# Side-chain swaps in a minibinder against ribosomal protein uL16c

How can a small helical protein grip a surface where charged side chains, greasy side chains and polar backbone lie side by side? Each needs a different kind of partner, and any polar group that is buried must be compensated for the water it loses. The target here, large ribosomal subunit protein uL16c, presents this mixture across loops, strands and a helix.

Target sequence: MLSNPKRTRFRKQHRGRMKGISYRGNRICFGRYALQALEPTWITSRQIEAGRRAMTRYARRGGKIWVRIFPDKPVTVRPTETRMGSGKGSPEYWVSVVKPGRILYEMGGVSEIVAREAISIAASKMPIRTQFIIAG

Starting minibinder, 71 residues: DDEDFRFFKRLFRKYLGNISEEDLRDFFENIRDQMKLPAIPSAAKRRAIIERVVRKQARFNREAAGLPPEQ

Predicted structure:
């Protein structure tokens, strides 16, 4: 790693990188409060559901919860008991691939105090470090 | 693909209500990136994924609001 002369390190490779850090899914779109991932990981659908359920308990009247990650990646496990005898494995569970900066959940329709509590519990369900953020 | 976005917008309005077009585009682009839609050649498969995401989010919002399941 050479010295850090800010202007000479850029090679003008991609416009998105030249405009600064612009990752999709890193911006709050719907709620006032959000949980943001700080590390890369795979998050299982079970983990996502656990966080959502925790937040739902705090949403009471009028709260809204937005789940910004979707566990669309199936993970198959070799079938140990095959009833049909086919060689095809069924998806055992589903994951979402998460990068640092990705918004995981958004919450609105609640006070900041309620949102901090709800999102704190959801954070405890995640396998990585996360942070609470507020929409500007 | 414009057709995928129009499909997404119609479903979103049906199940999740109205938001600004800017927010719709941002949410769609997020789905497109996460689900790797550009790498999926089948339009039917791409739209099935879009529909699944929208309907799940609608279910989540109903549960959070304490509303009964959709009829």
């Amino acid at each position: 790693m050479l010295s850090n002369p800010k202007r000479t390190r850029f090679r003008k490779q991609h416009r998105g990188r030249m405009k600064g850090i612009s990752y999709r899914g890193n911006r709050i779109c719907f709620g006032r409060y959000a949980l943001q991932a700080l590390e890369p990981t795979w998050i299982t659908s079970r983990q996502i559901e656990a966080g959502r359920r925790a937040m739902t308990r705090y949403a009471r009247r009028g709260g809204k919860i937005w789940v910004r990650i979707f566990p669309d990646k199936p993970v198959t496990v070799r079938p140990t008991e095959t009833r049909m005898g086919s060689g095809k494995g069924s998806p055992e569970y589903w994951v979402s691939v998460v990068k640092p900066g990705r918004i995981l959940y958004e919450m609105g329709g609640v006070s900041e105090i309620v949102a901090r509590e709800a999102i704190s519990i959801a954070a405890s369900k995640m396998p990585i470090r996360t942070q609470f953020i507020i929409a500007g | 693909d414009d057709e995928d976005f129009r499909f997404f917008k119609r479903l979103f309005r049906k199940y999740l209500g109205n938001i600004s077009e800017e927010d719709l585009r941002d949410f769609f682009e997020n789905i497109r990136d996460q689900m790797k839609l550009p790498a999926i050649p089948s339009a039917a498969k791409r739209r099935a994924i879009i529909e699944r995401v929208v309907r799940k989010q609608a279910r989540f919002n109903r549960e959070a609001a304490g509303l009964p399941p959709e009829q």

All structures and outcomes below are computed predictions, with no experimental measurement behind them. Each variant is built on the running best and compared with it, and its swaps carry forward only if it takes that place.

## 1. p.Met35Lys

Binder Met35 lies in helix 2 and has no assignable contacts, because the starting design cannot be placed reliably on the target. Lysine gives a predicted loss and is dropped. The variant's placement is also uncertain, so contacts offer no explanation.

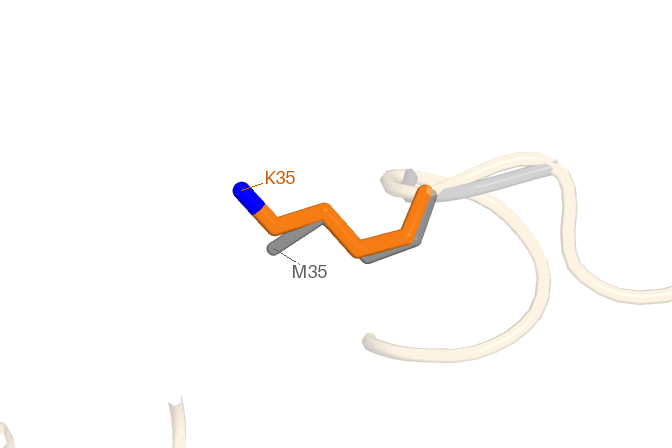
The p.Met35Lys swap, with the old binder laid onto the new pose, shows the old side chain in gray and the new in orange, while target residues, otherwise blue, are too distant to draw. Dashes in these pictures mark polar contacts in a single prediction; the description keeps to bonds found in a majority of the models.

## 2. p.Leu16Tyr

Binder Leu16, in helix 1, likewise has no dependable partner. With tyrosine, predicted binding is essentially unchanged, and the starting design remains the running best. The aromatic ring does not settle the binder into a definite position.

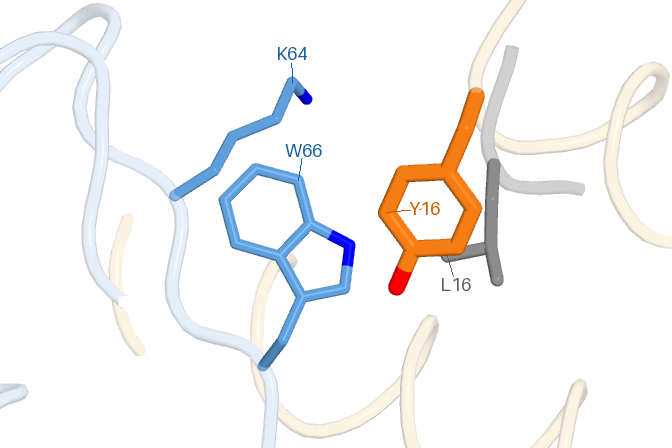
The p.Leu16Tyr swap with target Lys64 and Trp66, the old binder laid onto the new pose.

## 3. p.Ile19Glu

Binder Ile19, a hydrophobic loop residue with no defined contacts, becomes an acid. The modelled interface improves, and the swap is kept. The binder now adopts a credible pose, with Glu19 resting against target Phe30. Glutamate's methylene groups can lie on a ring while its carboxylate stays exposed, and negative charge probably suits this arginine- and lysine-rich target.

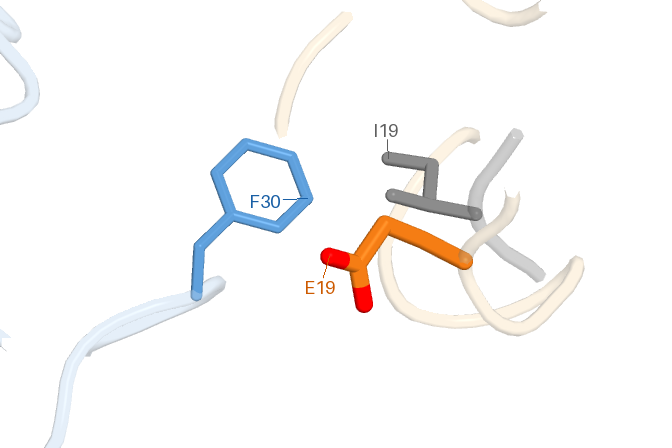
The p.Ile19Glu swap beside target Phe30.

## 4. p.Ala64Lys

In helix 3, binder Ala64 grazes target Thr56, Ala59, Arg60, Gly63 and Ile65. Lysine causes a large predicted loss and is discarded. The binder no longer has a reliable placement. A long, positive side chain probably fits poorly in a close approach bordered by a target arginine.

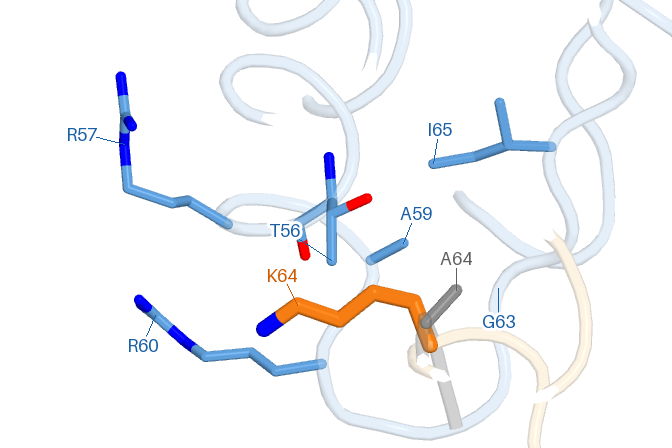
The p.Ala64Lys variant laid onto the earlier pose, with target Thr56, Arg57, Ala59, Arg60, Gly63 and Ile65.

## 5. p.Phe27Tyr/p.Asn61Gln/p.Ala65Gln

Binder Phe27, in helix 2, lies against target Phe30 and Arg68. In helix 3, binder Asn61 hydrogen-bonds to the backbone of target Ile65, and binder Ala65 has no lasting contact. Together the swaps are predicted to improve binding, and all three carry forward.

Tyr27 keeps the same partners. Gln61 retains the backbone bond and adds packing against target Lys64 and Ile65, while Gln65 brushes target Gly63 and Lys64. Binder Lys36 also gains a salt bridge to target Asp72. Longer side chains may help helix 3 reach the target strand, but no single swap can be credited.

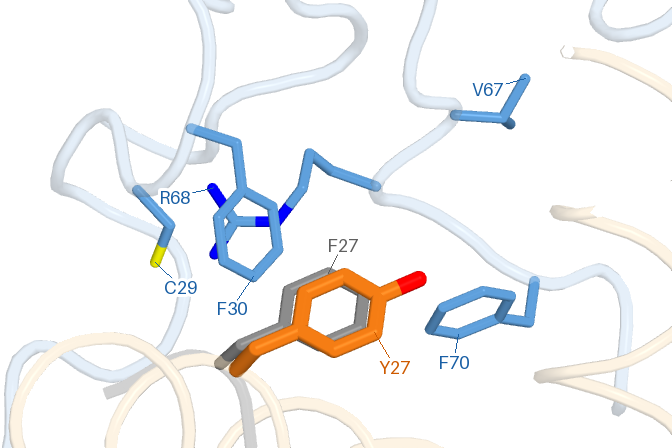
The p.Phe27Tyr swap among target Cys29, Phe30, Val67, Arg68 and Phe70.

## 6. p.Val53Ile

Binder Val53, in helix 3, sits against target Phe70. Isoleucine makes no appreciable difference to the prediction, so valine stays. The new side chain meets the same ring, suggesting that valine already supplies the useful hydrophobic contact.

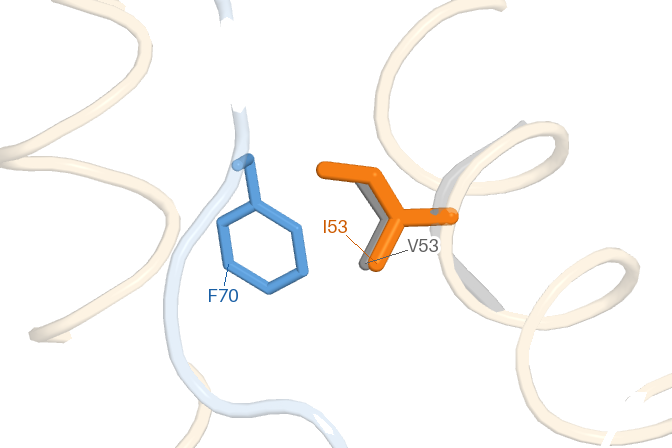
The p.Val53Ile swap next to target Phe70.

## 7. p.Glu19Tyr

Binder Glu19, the loop residue against target Phe30, becomes aromatic. The modelled interface deteriorates sharply, and glutamate is retained. Tyr19 still meets target Phe30, and binder Gln34 even gains contacts with target Ile69 and Ser96, so the contacts do not explain the loss. Since uncharged isoleucine also fares worse here, the negative charge may be what matters.

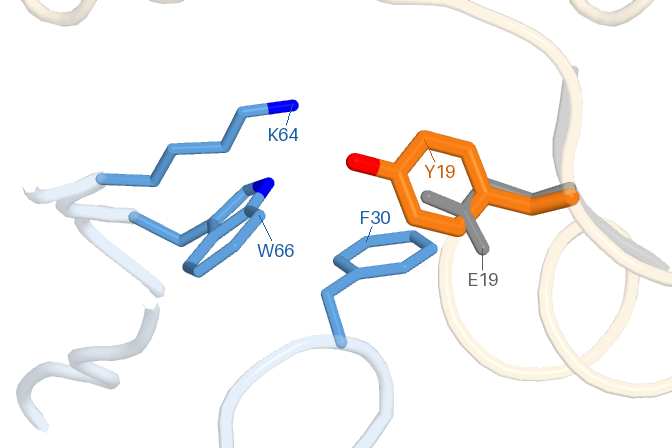
The p.Glu19Tyr swap with target Phe30, Lys64 and Trp66.

## 8. p.Gln34Tyr/p.Glu63Gln

Binder Gln34, in helix 2, hydrogen-bonds to the backbone of target Arg68 and Phe70 and leans on the latter. Binder Glu63, in helix 3, forms a salt bridge with target Arg52. This variant is expected to be a much weaker binder and is set aside.

Tyr34 touches target Phe70 and Arg102 and bonds to the backbone of target Val97, giving up the original backbone bonds. Gln63 holds target Arg52 by a hydrogen bond only. Target Arg24 loses its contact with binder Glu29 and now lies near the like charge of binder Arg32. Either swap could be responsible, as each removes a well-matched polar interaction.

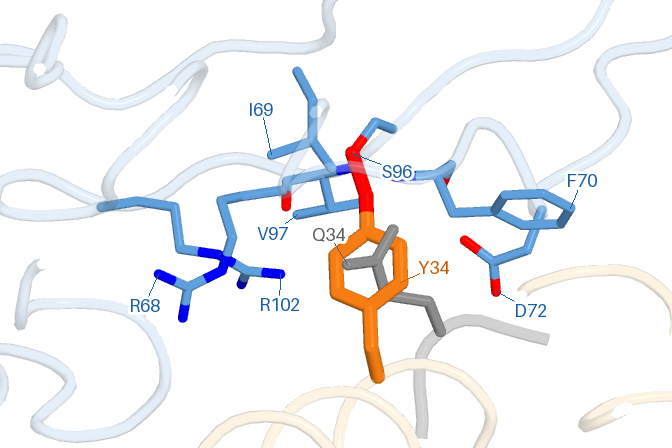
The p.Gln34Tyr swap with target Arg68, Phe70, Val97 and Arg102 among the residues drawn.

## 9. p.Asp23Ser

Binder Asp23, in helix 2, rests on target Phe30. Serine brings a predicted gain and joins the running best. It keeps that contact and adds a hydrogen bond to the backbone of target Cys29. A small hydroxyl is probably easier to bury beside a ring than a carboxylate. The gain comes despite lost salt bridges from binder Glu29 to target Arg24 and from binder Lys36 to target Asp72.

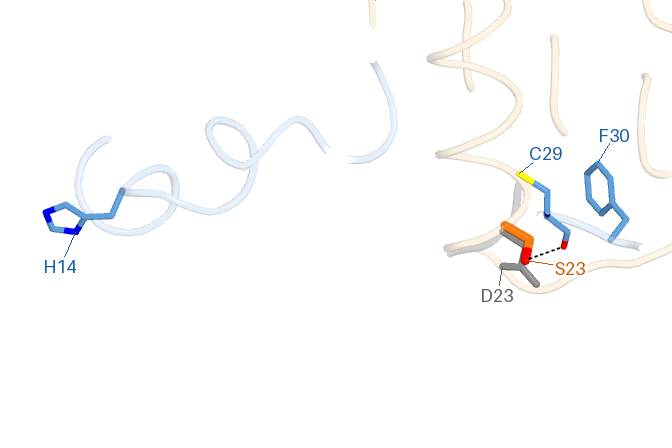
The p.Asp23Ser swap near target His14, Cys29 and Phe30.

## 10. p.Asn30Asp

From helix 2, binder Asn30 hydrogen-bonds to the backbone of target Arg68. Aspartate is predicted to improve binding and is kept. It forms salt bridges with target Arg68 and Arg102. Binder Gln34 now also touches target Arg102, while binder Gln65 loses a contact with target Gly62. Because the amide and the acid are nearly the same shape, charge pairing is the likely cause.

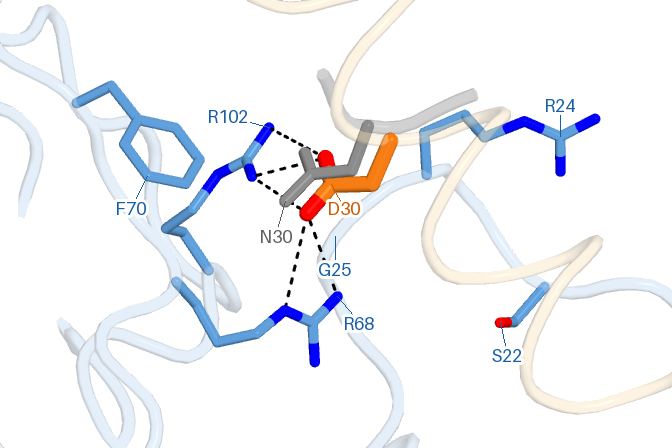
The p.Asn30Asp swap with target Ser22, Arg24, Gly25, Arg68, Phe70 and Arg102.

## 11. p.Tyr27Phe/p.Gln34Ser

Binder Tyr27 lies against target Phe30 and Arg68. Binder Gln34 bonds to the backbone of target Arg68 and Phe70 and contacts target Phe70 and Arg102. The pair of swaps yields a predicted loss, and neither is kept.

Phe27 holds its partners and adds target Phe70, whereas Ser34 retains only packing against that ring. New contacts elsewhere, including a salt bridge from binder Asp33 to target Arg24, do not compensate. Serine may be too short to reach the backbone, though the missing tyrosine hydroxyl could also contribute.

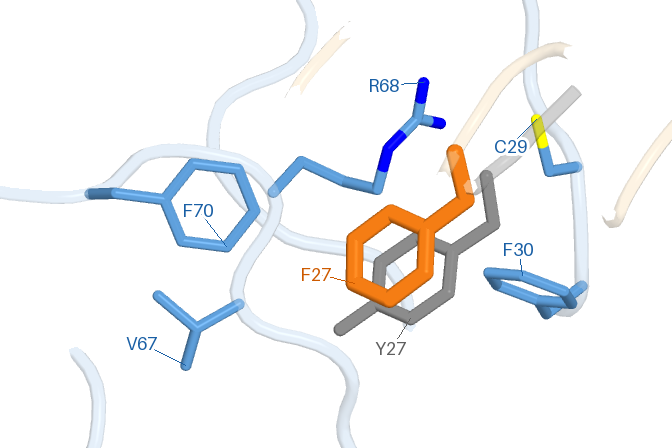
The p.Tyr27Phe swap among target Cys29, Phe30, Val67, Arg68 and Phe70.

## 12. p.Asp26Tyr/p.Gln61Ile

Binder Asp26, in helix 2, only skims target Arg27 and Cys29. Binder Gln61 contacts target Lys64 and Ile65 and bonds to the latter's backbone. The modelled interface improves, making this variant the running best.

Tyr26 spreads over target Ser22, Tyr23, Arg27 and Cys29, hydrogen-bonding to that loop's backbone and to target Asn26. Binder Tyr27 now reaches target Cys29. Ile61 gives up the backbone bond and lies against target Lys64 and Trp66, whose aliphatic stem and ring suit a hydrophobic partner. Either new patch could account for the gain.

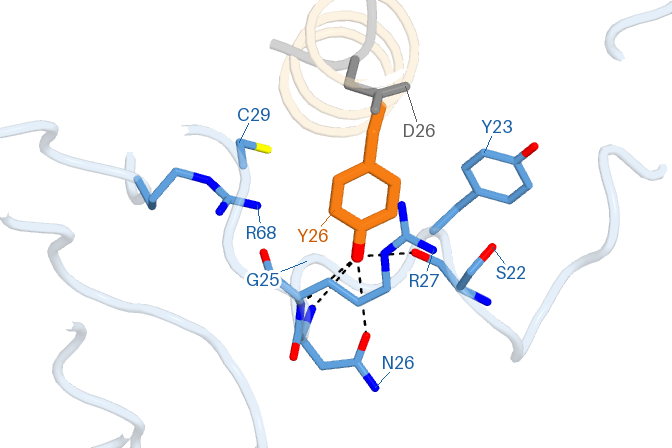
The p.Asp26Tyr swap with target Ser22, Tyr23, Asn26, Arg27 and Cys29 among the residues drawn.

## 13. p.Ser23Ala

Binder Ser23 touches target Phe30 and bonds to the backbone of target Cys29. Predicted binding holds level with alanine, and serine stays. Ala23 keeps the packing without the hydrogen bond, so serine's advantage over aspartate probably comes from smaller size or lack of charge.

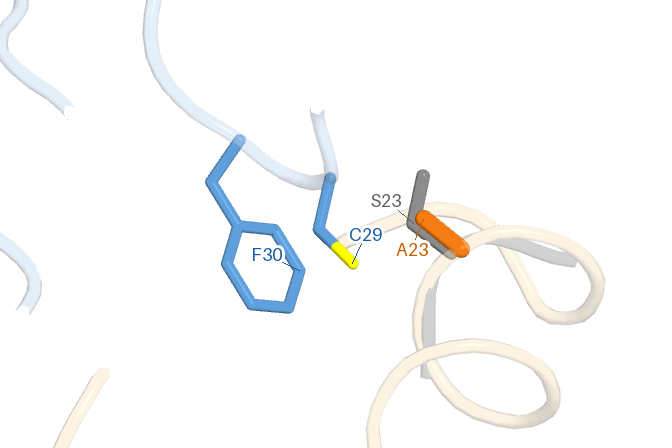
The p.Ser23Ala swap beside target Cys29 and Phe30.

## 14. p.Gln34Leu/p.Val53Pro

Binder Gln34 and Val53 both contact target Phe70, and the glutamine also bonds to the target backbone and touches target Arg102. A large predicted loss follows, and both swaps are dropped.

Both new residues still meet target Phe70, but leucine's side chain cannot hydrogen-bond, and proline may distort helix 3. Other contacts shift too: binder Tyr27 leaves target Cys29, and binder Asp33 pairs with target Arg24. The effects of the two swaps cannot be separated.

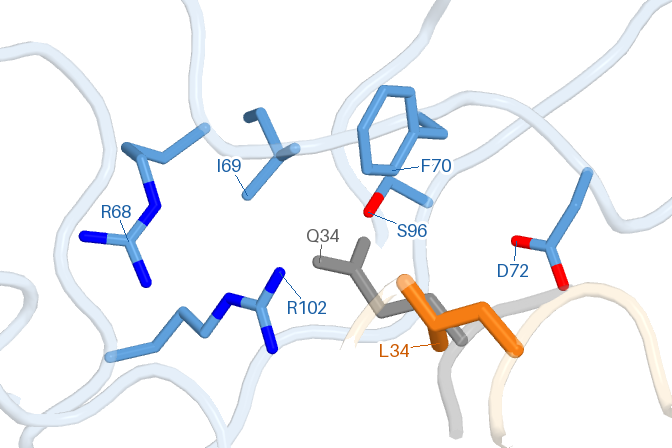
The p.Gln34Leu swap with target Arg68, Ile69, Phe70, Asp72, Ser96 and Arg102.

## 15. p.Phe60Trp

In helix 3, binder Phe60 covers target Arg52 and Val67. Tryptophan is expected to bind about equally well and is not adopted. It keeps both partners, while binder Tyr26 loses contact with target Tyr23. The smaller ring appears sufficient for this patch.

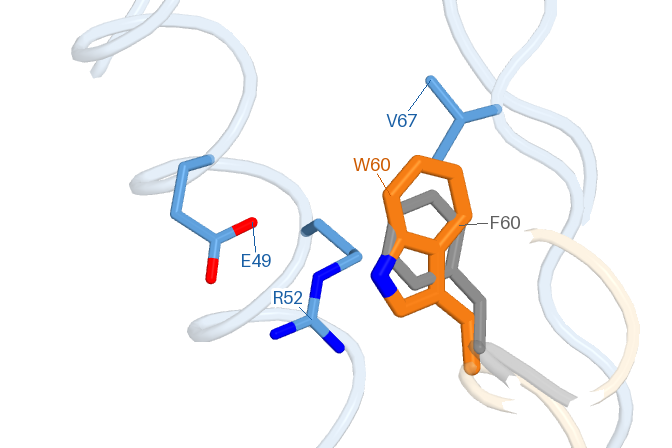
The p.Phe60Trp swap near target Glu49, Arg52 and Val67.

## 16. p.Asp2Trp/p.Glu19Lys/p.Tyr26Asn

Binder Asp2, in helix 1, has no persistent partner, binder Glu19 rests on target Phe30, and binder Tyr26 engages the target loop from Ser22 to Cys29. The combination is predicted to impair binding and is discarded.

Trp2 finds no partner, and Asn26 merely grazes target Cys29. Lys19 still meets target Phe30 but puts positive charge near target Lys64. That repulsion fits the earlier preference for glutamate, although the lost loop contacts or the removal of another acid may share responsibility.

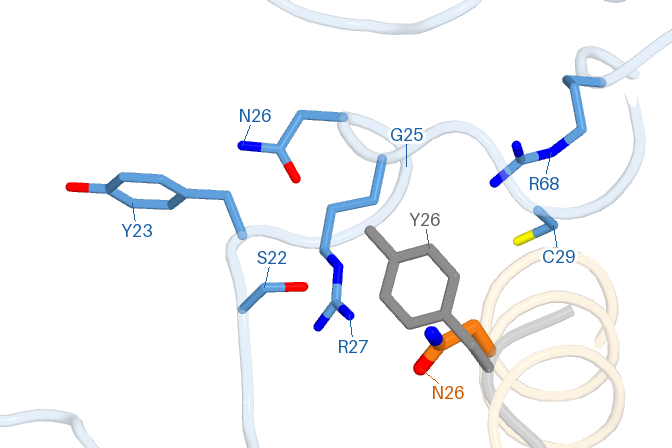
The p.Tyr26Asn swap with target Ser22, Tyr23, Asn26, Arg27 and Cys29 among those shown.

## 17. p.Asp1Gln/p.Tyr26Asp

Binder Asp1, at the chain's start, makes no steady contact, while binder Tyr26 packs and hydrogen-bonds along the target loop. The prediction is about the same, so the running best stands.

Gln1 remains free, Asp26 only brushes target Cys29, and binder Asp33 gains contact with target Arg24. Tyrosine's extensive contacts thus seem worth little more than an acid near this basic loop. That points to Ile61 as the likelier source of the gain in variant 12, provided the terminal swap is neutral.

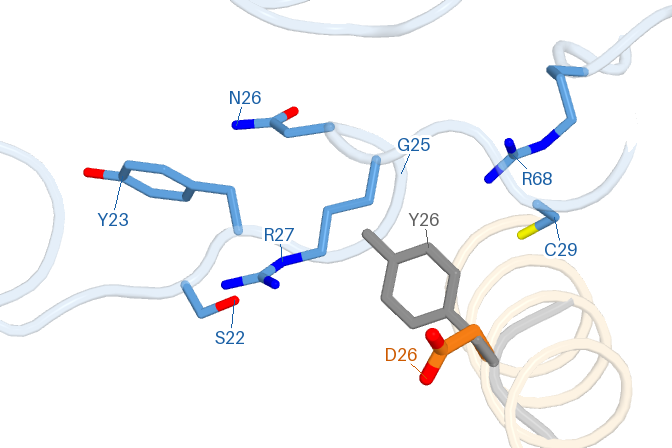
The p.Tyr26Asp swap with target Ser22, Tyr23, Gly25, Asn26, Arg27, Cys29 and Arg68.

## 18. p.Asp30Ser

Binder Asp30 forms salt bridges with target Arg68 and Arg102. With serine the modelled interface deteriorates, and aspartate stays. Ser30 makes only glancing contact with target Tyr23, Gly25 and Arg68. Both neutral residues tried here fare worse than the acid, which supports a role for charge pairing.

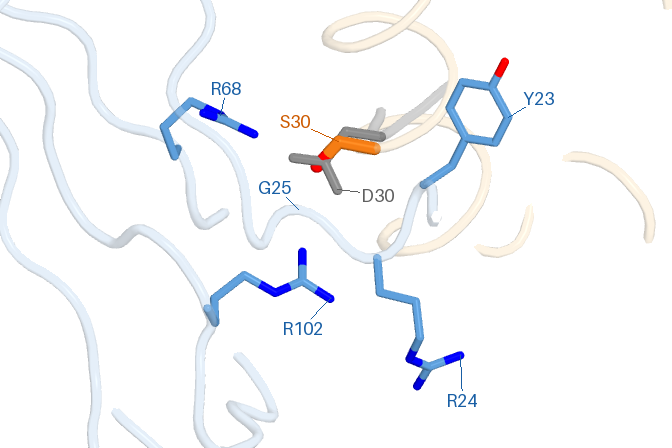
The p.Asp30Ser swap near target Tyr23, Arg24, Gly25, Arg68 and Arg102.

## 19. p.Asp1Ser/p.Arg32Lys

Neither binder Asp1 nor binder Arg32, in helix 2, touches the target consistently. The swaps bring no clear predicted gain or loss and are not carried forward. Ser1 and Lys32 are equally unengaged, which probably explains the indifference.

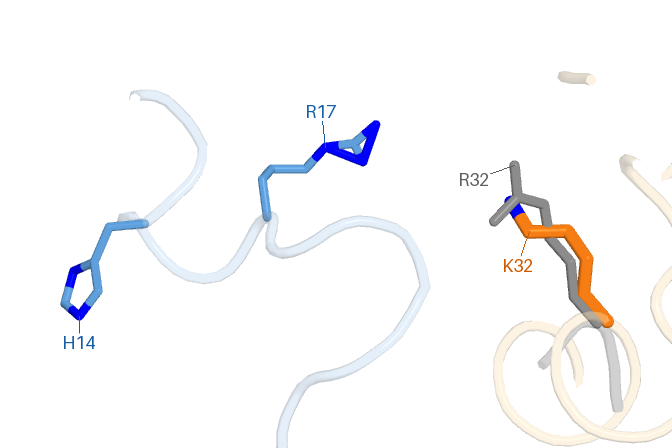
The p.Arg32Lys swap with target His14 and Arg17.

## The overall best design

Variant 12 is the overall best. It has a confidently modelled interface and is expected to be a much stronger binder than the start, from which it differs by p.Ile19Glu/p.Asp23Ser/p.Asp26Tyr/p.Phe27Tyr/p.Asn30Asp/p.Asn61Ile/p.Ala65Gln.

Final sequence: DDEDFRFFKRLFRKYLGNESEESLRYYFEDIRDQMKLPAIPSAAKRRAIIERVVRKQARFIREAQGLPPEQ

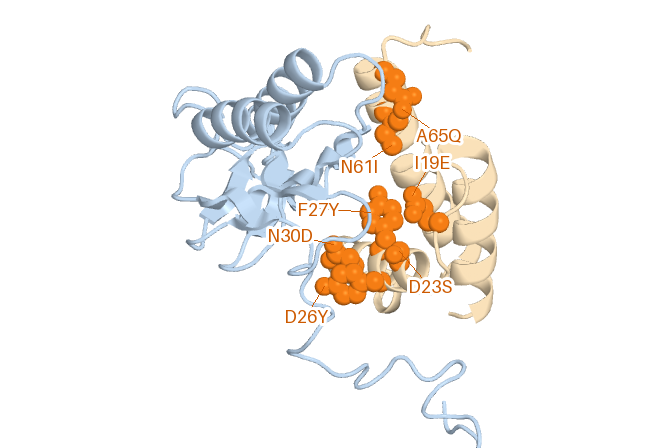
The whole final complex, with the target pale blue, the binder pale orange and side chains that differ from the start as orange spheres.

## What this target wants from a binder

The predictions favor hydrophobic cover for the target's aromatic rings, flanked by well-placed acids. Binder Phe12, Glu19, Ser23, Leu24 and Tyr27 surround target Phe30, while binder Ile31, Gln34, Met35 and Val53 gather around target Phe70. Along helix 3, binder Gln57 bonds to the target strand's backbone, and binder Phe60 and Ile61 lie against target Val67 and Trp66, respectively.

Single swaps give the clearest preferences in the binder: glutamate at 19, a small neutral residue at 23, aspartate at 30 and alanine over lysine at 64. Combined swaps suggest, less firmly, glutamine at 34, isoleucine at 61 and glutamate at 63. Position 26 accepts tyrosine or aspartate, and extra bulk at 53 or 60 brings no predicted benefit.

The predictions argue against lysine at binder positions 35 and 64, against removing the acids at 19 and 30, and tentatively against proline within helix 3. They favor negative charge only at particular sites, since even on this basic target, binder position 23 does better without it.